Client: The target is the transcriptional regulator SlyA from Methanobacteriaceae.

Target sequence: MEEKKLGFLIANLFNDYTNYMNSYLKEMDLTLSQTRVLLVLALNNGVSIDYLAEKANIGKSSVTKSVKILEKKGFLTKEIDPEDNRRKIVKITKKGKEIQKAALQINNEIEESIISKIGENEIKTLKEQLITLDELIKN

Starting minibinder: SFEEALERIDSAETEEELHAATKPGKAYLAANVGDDDDSDDAKRIFNIYARVIKRLHRIREEQQ

Consultant: None of these binders has been made or tested, so every structure and outcome is a prediction.

Client: The first step swaps the binder's D36->S. Does that undermine what the starting design does well?

Consultant: Yes, predicted binding weakens, so D36 stays. This loop aspartate rests against target T93 and hydrogen-bonds to the backbone of target K94. Serine only grazes target K95, perhaps because it lacks the reach and charge to hold the loop there.

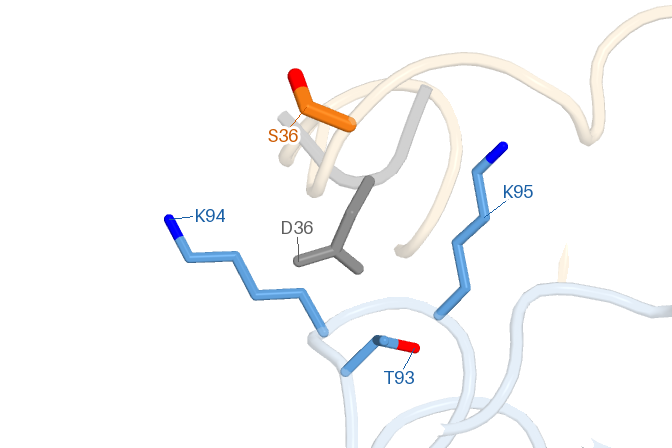
D36->S beside target T93, K94 and K95, with the old side chain gray, the new one orange and target residues blue. Only one of the repeated predictions is pictured each time, with dashes for its possible hydrogen bonds; the description keeps to bonds found in a majority of the models.

Client: What affinity change is expected from A50->L with L56->V?

Consultant: A large predicted decrease, and both are dropped. In binder helix 3, A50 skims target A102 and Q105, while L56 leans on target Y24. The variant cannot be placed reliably on the target. Leucine might crowd the first site, or valine fall short at the second.

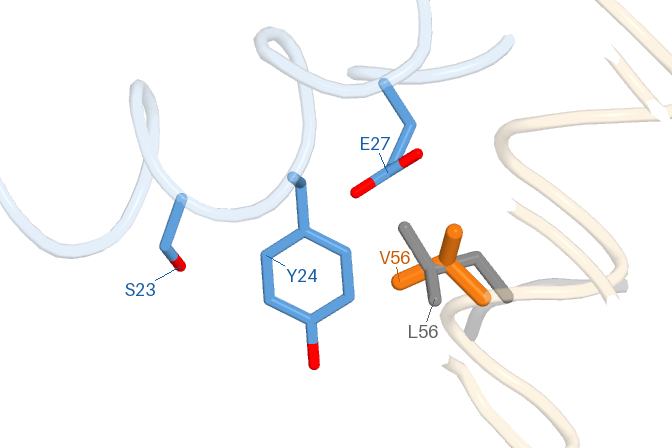
L56->V near target S23, Y24 and E27.

Client: Could E13->K, V33->L, A42->N and E62->R cost the binder some grip?

Consultant: Yes, the modelled grip loosens, so none is kept. Loop residue V33 touches target K73 and hydrogen-bonds through its backbone to target K95, whereas leucine just lies against K95. In helix 3, A42 meets target K94 and K95, but asparagine keeps only K94. Binder positions 13 and 62 make no lasting contact either way, which makes the other two swaps likelier causes.

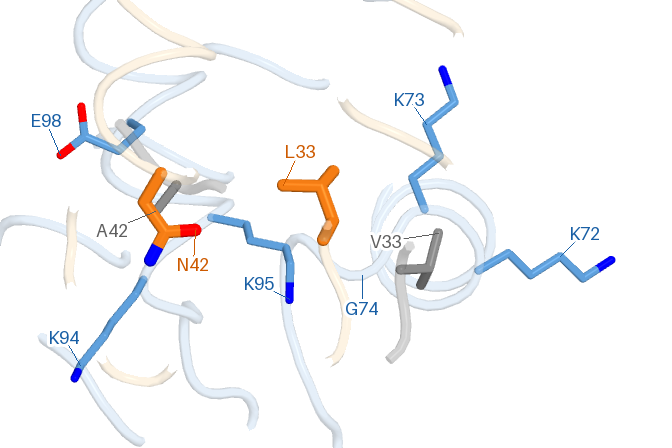
A42->N and V33->L near target K73, K94, K95 and E98.

Client: Is binding worse or better with A42->L and H57->Y?

Consultant: Far worse, by prediction, so the starting design stands. A42 sits against target K94 and K95, while H57 hydrogen-bonds to target Y24 and touches target E109. Both replacements are bulkier and may not fit, but no dependable bound structure emerges to show that.

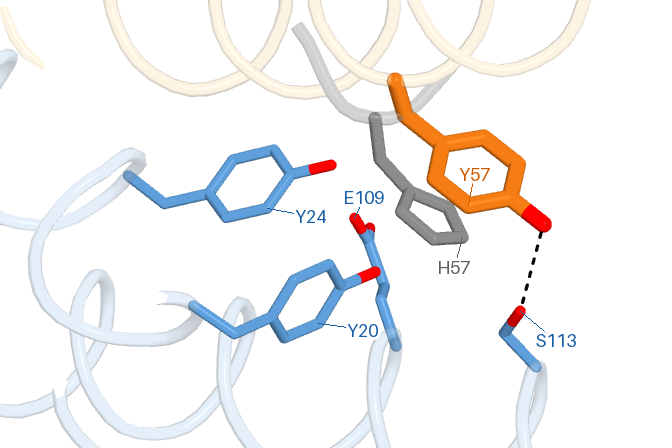
H57->Y among target Y20, Y24, E109 and S113.

Client: Your verdict on A42->D alone?

Consultant: Strongly detrimental in the predictions, and it is discarded. With the alanine against target K94 and K95 replaced, the binder has no convincing placement. An acid beside lysines sounds attractive, but target E98 is also near, and stripping water from a carboxylate in a snug site is probably costly.

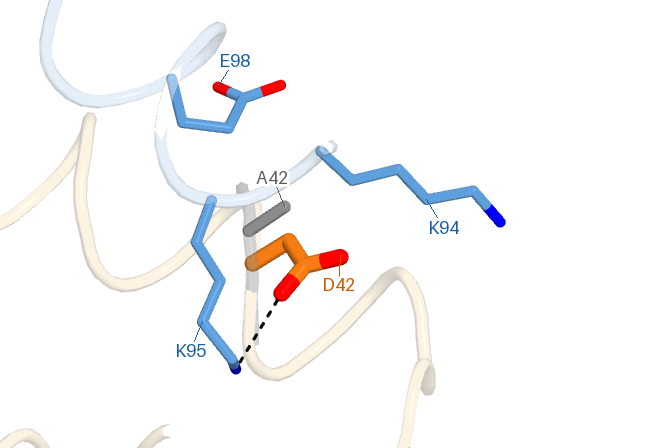
A42->D beside target K94, K95 and E98.

Client: Do A42->V, Y49->E, I53->V and Q64->R undermine the best design so far?

Consultant: Yes, computed binding falls sharply, and all are rejected. Binder Y49 covers target M28 and I99, and I53 nestles among target Y24, M28, Q105 and I106. A42 adjoins the target lysines, while Q64 hardly reaches target K117. The variant's position is uncertain. Putting glutamate on a hydrophobic patch is a plausible cause, though this step cannot isolate it.

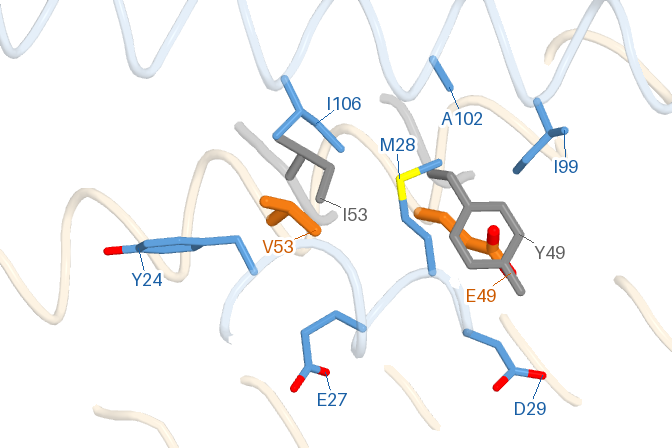
I53->V and Y49->E near target Y24, M28, I99 and I106.

Client: How is affinity expected to change with N32->D and R60->K?

Consultant: It is predicted to decrease, so neither carries forward. The backbone of N32, in helix 2, hydrogen-bonds to target K95, which aspartate merely brushes. Lysine preserves R60's hydrogen bond to target S23 and adds contact with target Y24. Binder H19 and H57 also gain hydrogen bonds, so the loss at target K95 may outweigh these gains.

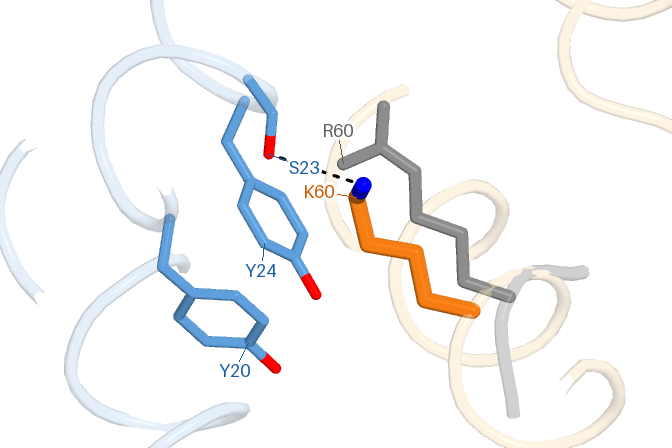
R60->K beside target Y20, S23 and Y24.

Client: Could I53->T with K54->H loosen the binder's hold?

Consultant: No, the predicted hold tightens, and this becomes the best design so far. Threonine keeps target M28 and I106 but gives up target Y24 and Q105. Where K54 scarcely met target E109, histidine lies against it and forms a hydrogen bond. Binder H57 loses its hydrogen bond to target Y24 but gains contact with target I106 and I110. Helix 3 may sit better, though the credit belongs to the pair.

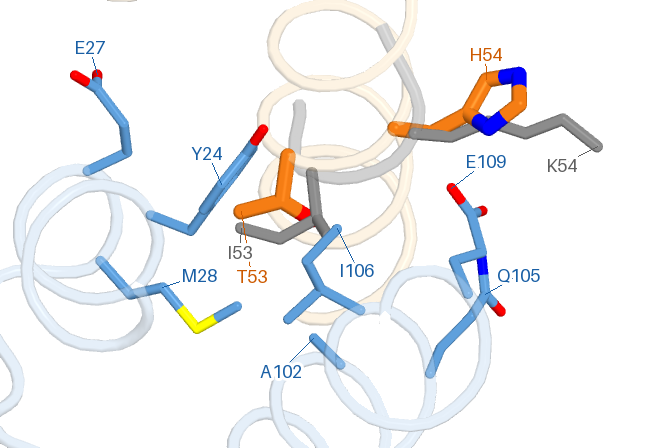
I53->T and K54->H near target Y24, M28, Q105, I106 and E109.

Client: On that design, is binding worse or better with I45->V and R60->F?

Consultant: Much worse, as modelled, so both are set aside. I45 fits against target K95, E98 and I99, and R60 hydrogen-bonds to target S23 while touching target Y24. The variant has no trustworthy bound arrangement. Valine trims the packing surface and phenylalanine's side chain cannot make that hydrogen bond, so either could matter.

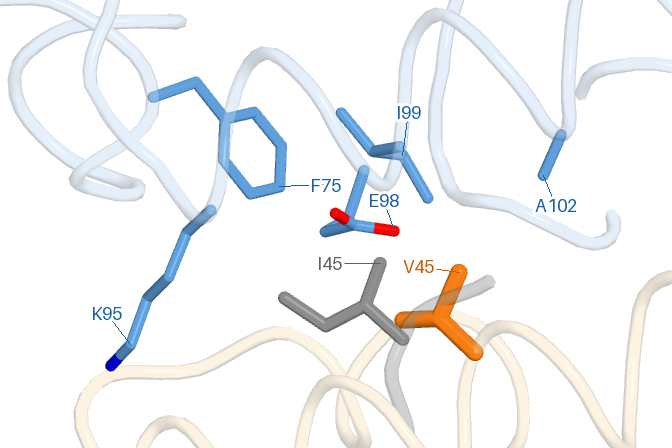
I45->V among target F75, K95, E98 and I99.

Client: What is the verdict on F2->L?

Consultant: Neutral, with predicted binding about the same, so F2 remains. Neither side chain engages the target from this spot in helix 1. Contacts shift elsewhere, with binder A42 gaining target E98 as I45 loses it, for example, but to no evident benefit.

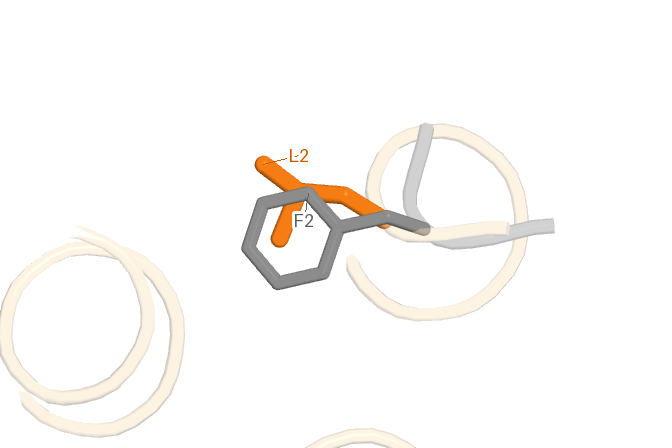
F2->L, with no target residue close enough to draw.

Client: Do D36->Q, V52->H, H57->E and R60->M undermine what already works?

Consultant: Yes, severely, according to the predictions, and none is adopted. D36 is now peripheral, but V52 touches target E27, H57 contacts target Y24, I106, E109 and I110, and R60 bonds to target S23. No reliable complex emerges. Glutamate might repel target E109, and methionine lacks arginine's hydrogen-bond donors.

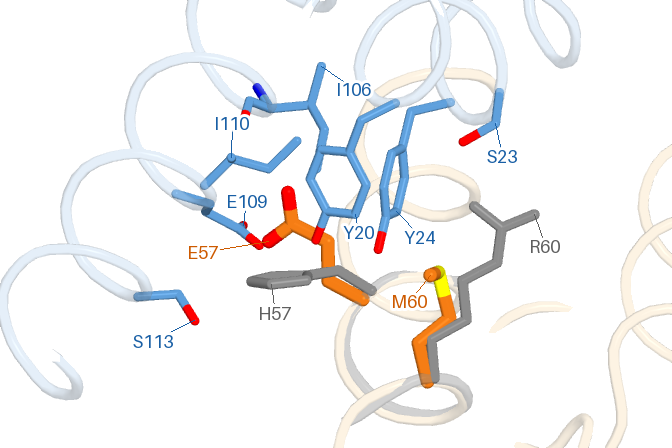
H57->E and R60->M near target S23, Y24, I106 and E109, with the variant laid onto the earlier design's pose.

Client: What affinity change should we expect from G25->A?

Consultant: A predicted increase, so A25 joins the best design so far. Neither residue makes steady contact with the target. Elsewhere, binder Q64 gains a hydrogen bond to target K117, and I45 loses touch with target E98. Alanine favors helices more than glycine does, so it may help indirectly by steadying helix 2.

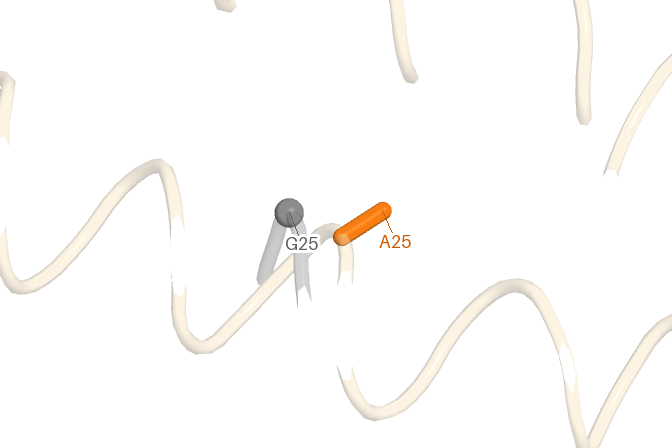
G25->A, with no target residue near enough to show.

Client: Could I45->L, F46->L, H57->L and R60->H cost some grip?

Consultant: Yes, the computed grip loosens greatly, so these are dropped. All alter the binding face of helix 3: I45 meets target K95 and I99, F46 spans target E98, K101 and A102, and H57 and R60 share target Y24. The variant cannot be positioned with confidence. Shape probably matters here, beyond simply being hydrophobic.

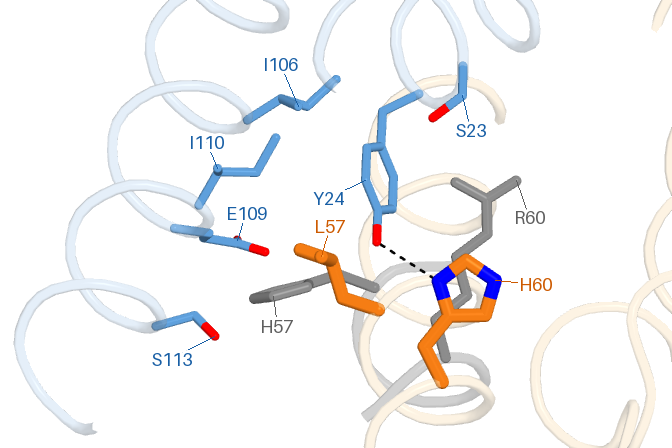
H57->L and R60->H near target S23, Y24, I106, E109 and I110.

Client: Is binding worse or better with A42->I, F46->Y, A50->D and R60->K?

Consultant: It is predicted to be far worse, and nothing is retained. Y46 and K60 preserve their predecessors' contacts, while I42 keeps target K94 and E98 but loses target K95. Where A50 made only glancing contact, aspartate brings negative charge close to target E109. Binder D37 also loses its hold on target T93, K94 and K95. Repulsion and a dislodged loop could both contribute.

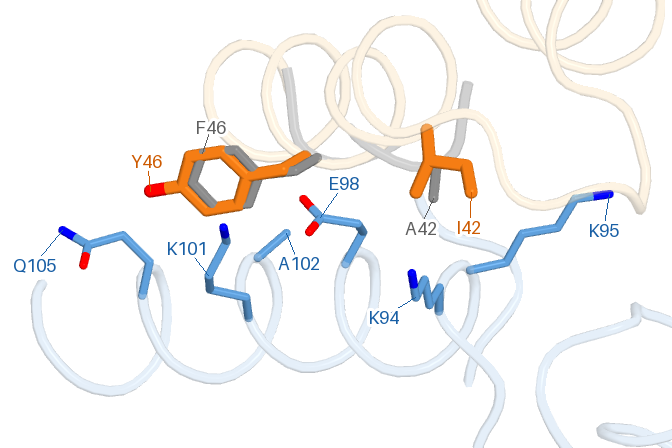
F46->Y and A42->I near target K94, K95, E98, K101 and A102.

Client: Your verdict on T22->V, D35->P, D36->E and V52->I?

Consultant: Beneficial, by prediction, and all enter the best design so far. D36 has no steady contact by this stage, whereas E36 hydrogen-bonds through its backbone to target K95. Like the residues they replace, I52 rests on target E27, V22 grazes it and P35 grazes target K95. Binder H57 takes over from E61 in bonding to target S113. Proline may stiffen the loop, but no single swap can claim the gain.

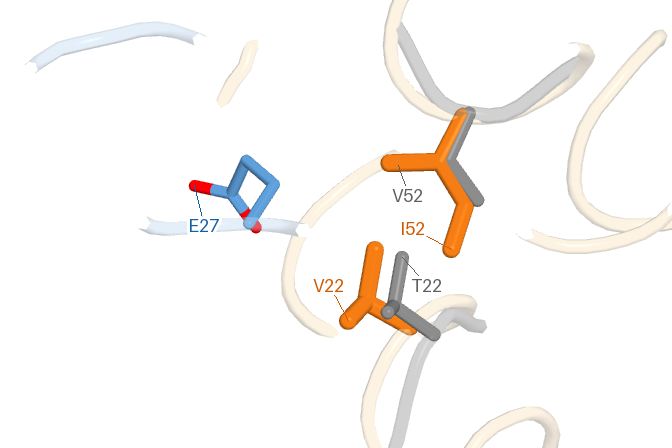
V52->I and T22->V beside target E27.

Client: Does I45->Y undermine that design?

Consultant: Yes, predicted binding drops steeply, so I45 stays. Isoleucine tucks against target K95 and I99, while tyrosine finds no lasting contact. Binder V33, G34 and E36 all lose target K95, and P35 instead meets target G74, T93 and K94. The ring seems too large for the site and may displace the binder.

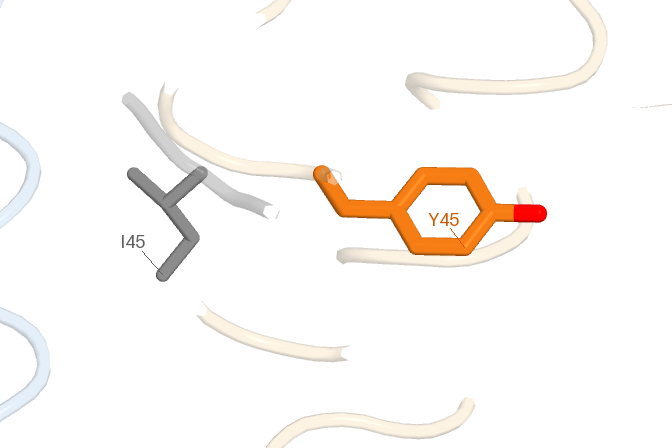
I45->Y, with the old binder laid onto the new pose and no target residue close enough to draw.

Client: Which design comes out best overall?

Consultant: The one carrying T22->V, G25->A, D35->P, D36->E, V52->I, I53->T and K54->H. It is predicted to bind far better than the start, with a confidently modelled interface.

Final sequence: SFEEALERIDSAETEEELHAAVKPAKAYLAANVGPEDDSDDAKRIFNIYARITHRLHRIREEQQ

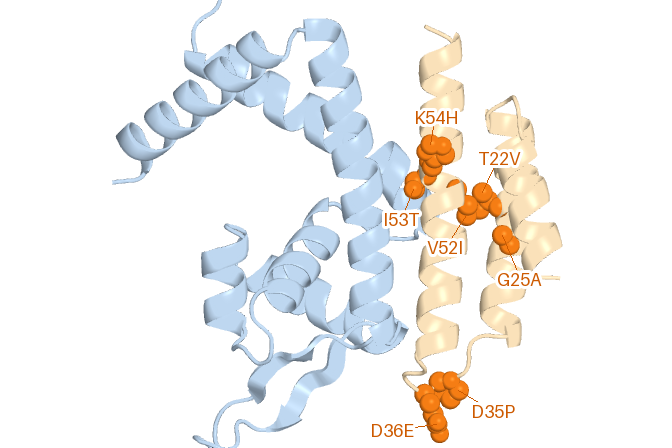
The whole final complex, with the target pale blue, the binder pale orange and side chains that differ from the start as orange spheres.

Client: So what does this target want from a binder?

Consultant: The predictions favor a closely fitted helix 3. That means a small A42 against target K94, K95 and E98, a branched I45 against target K95 and I99, and aromatic F46 and Y49 over the patch around target A102, I99 and M28. I52, T53 and L56 extend the packing to target E27, I106 and Y24.

Farther along, they favor side chains that both pack and hydrogen-bond: H54 with target E109, H57 with target Y24, and R60 with target S23 and Y24. Binder K26 and E61 form salt bridges with target D29 and K117, respectively. The binder loop from V33 to D37 clasps target T93 to K95, largely through hydrogen bonds involving backbone atoms, and alanine is preferred to glycine at binder position 25.

The clearest things to avoid, each predicted to hurt as a single swap, are aspartate at binder position 42, tyrosine at 45 and, in the starting loop, serine at 36. Larger residues at 42, acids at 49, 50 or 57, and replacements for R60 also look unfavorable, though that evidence comes only from combined swaps.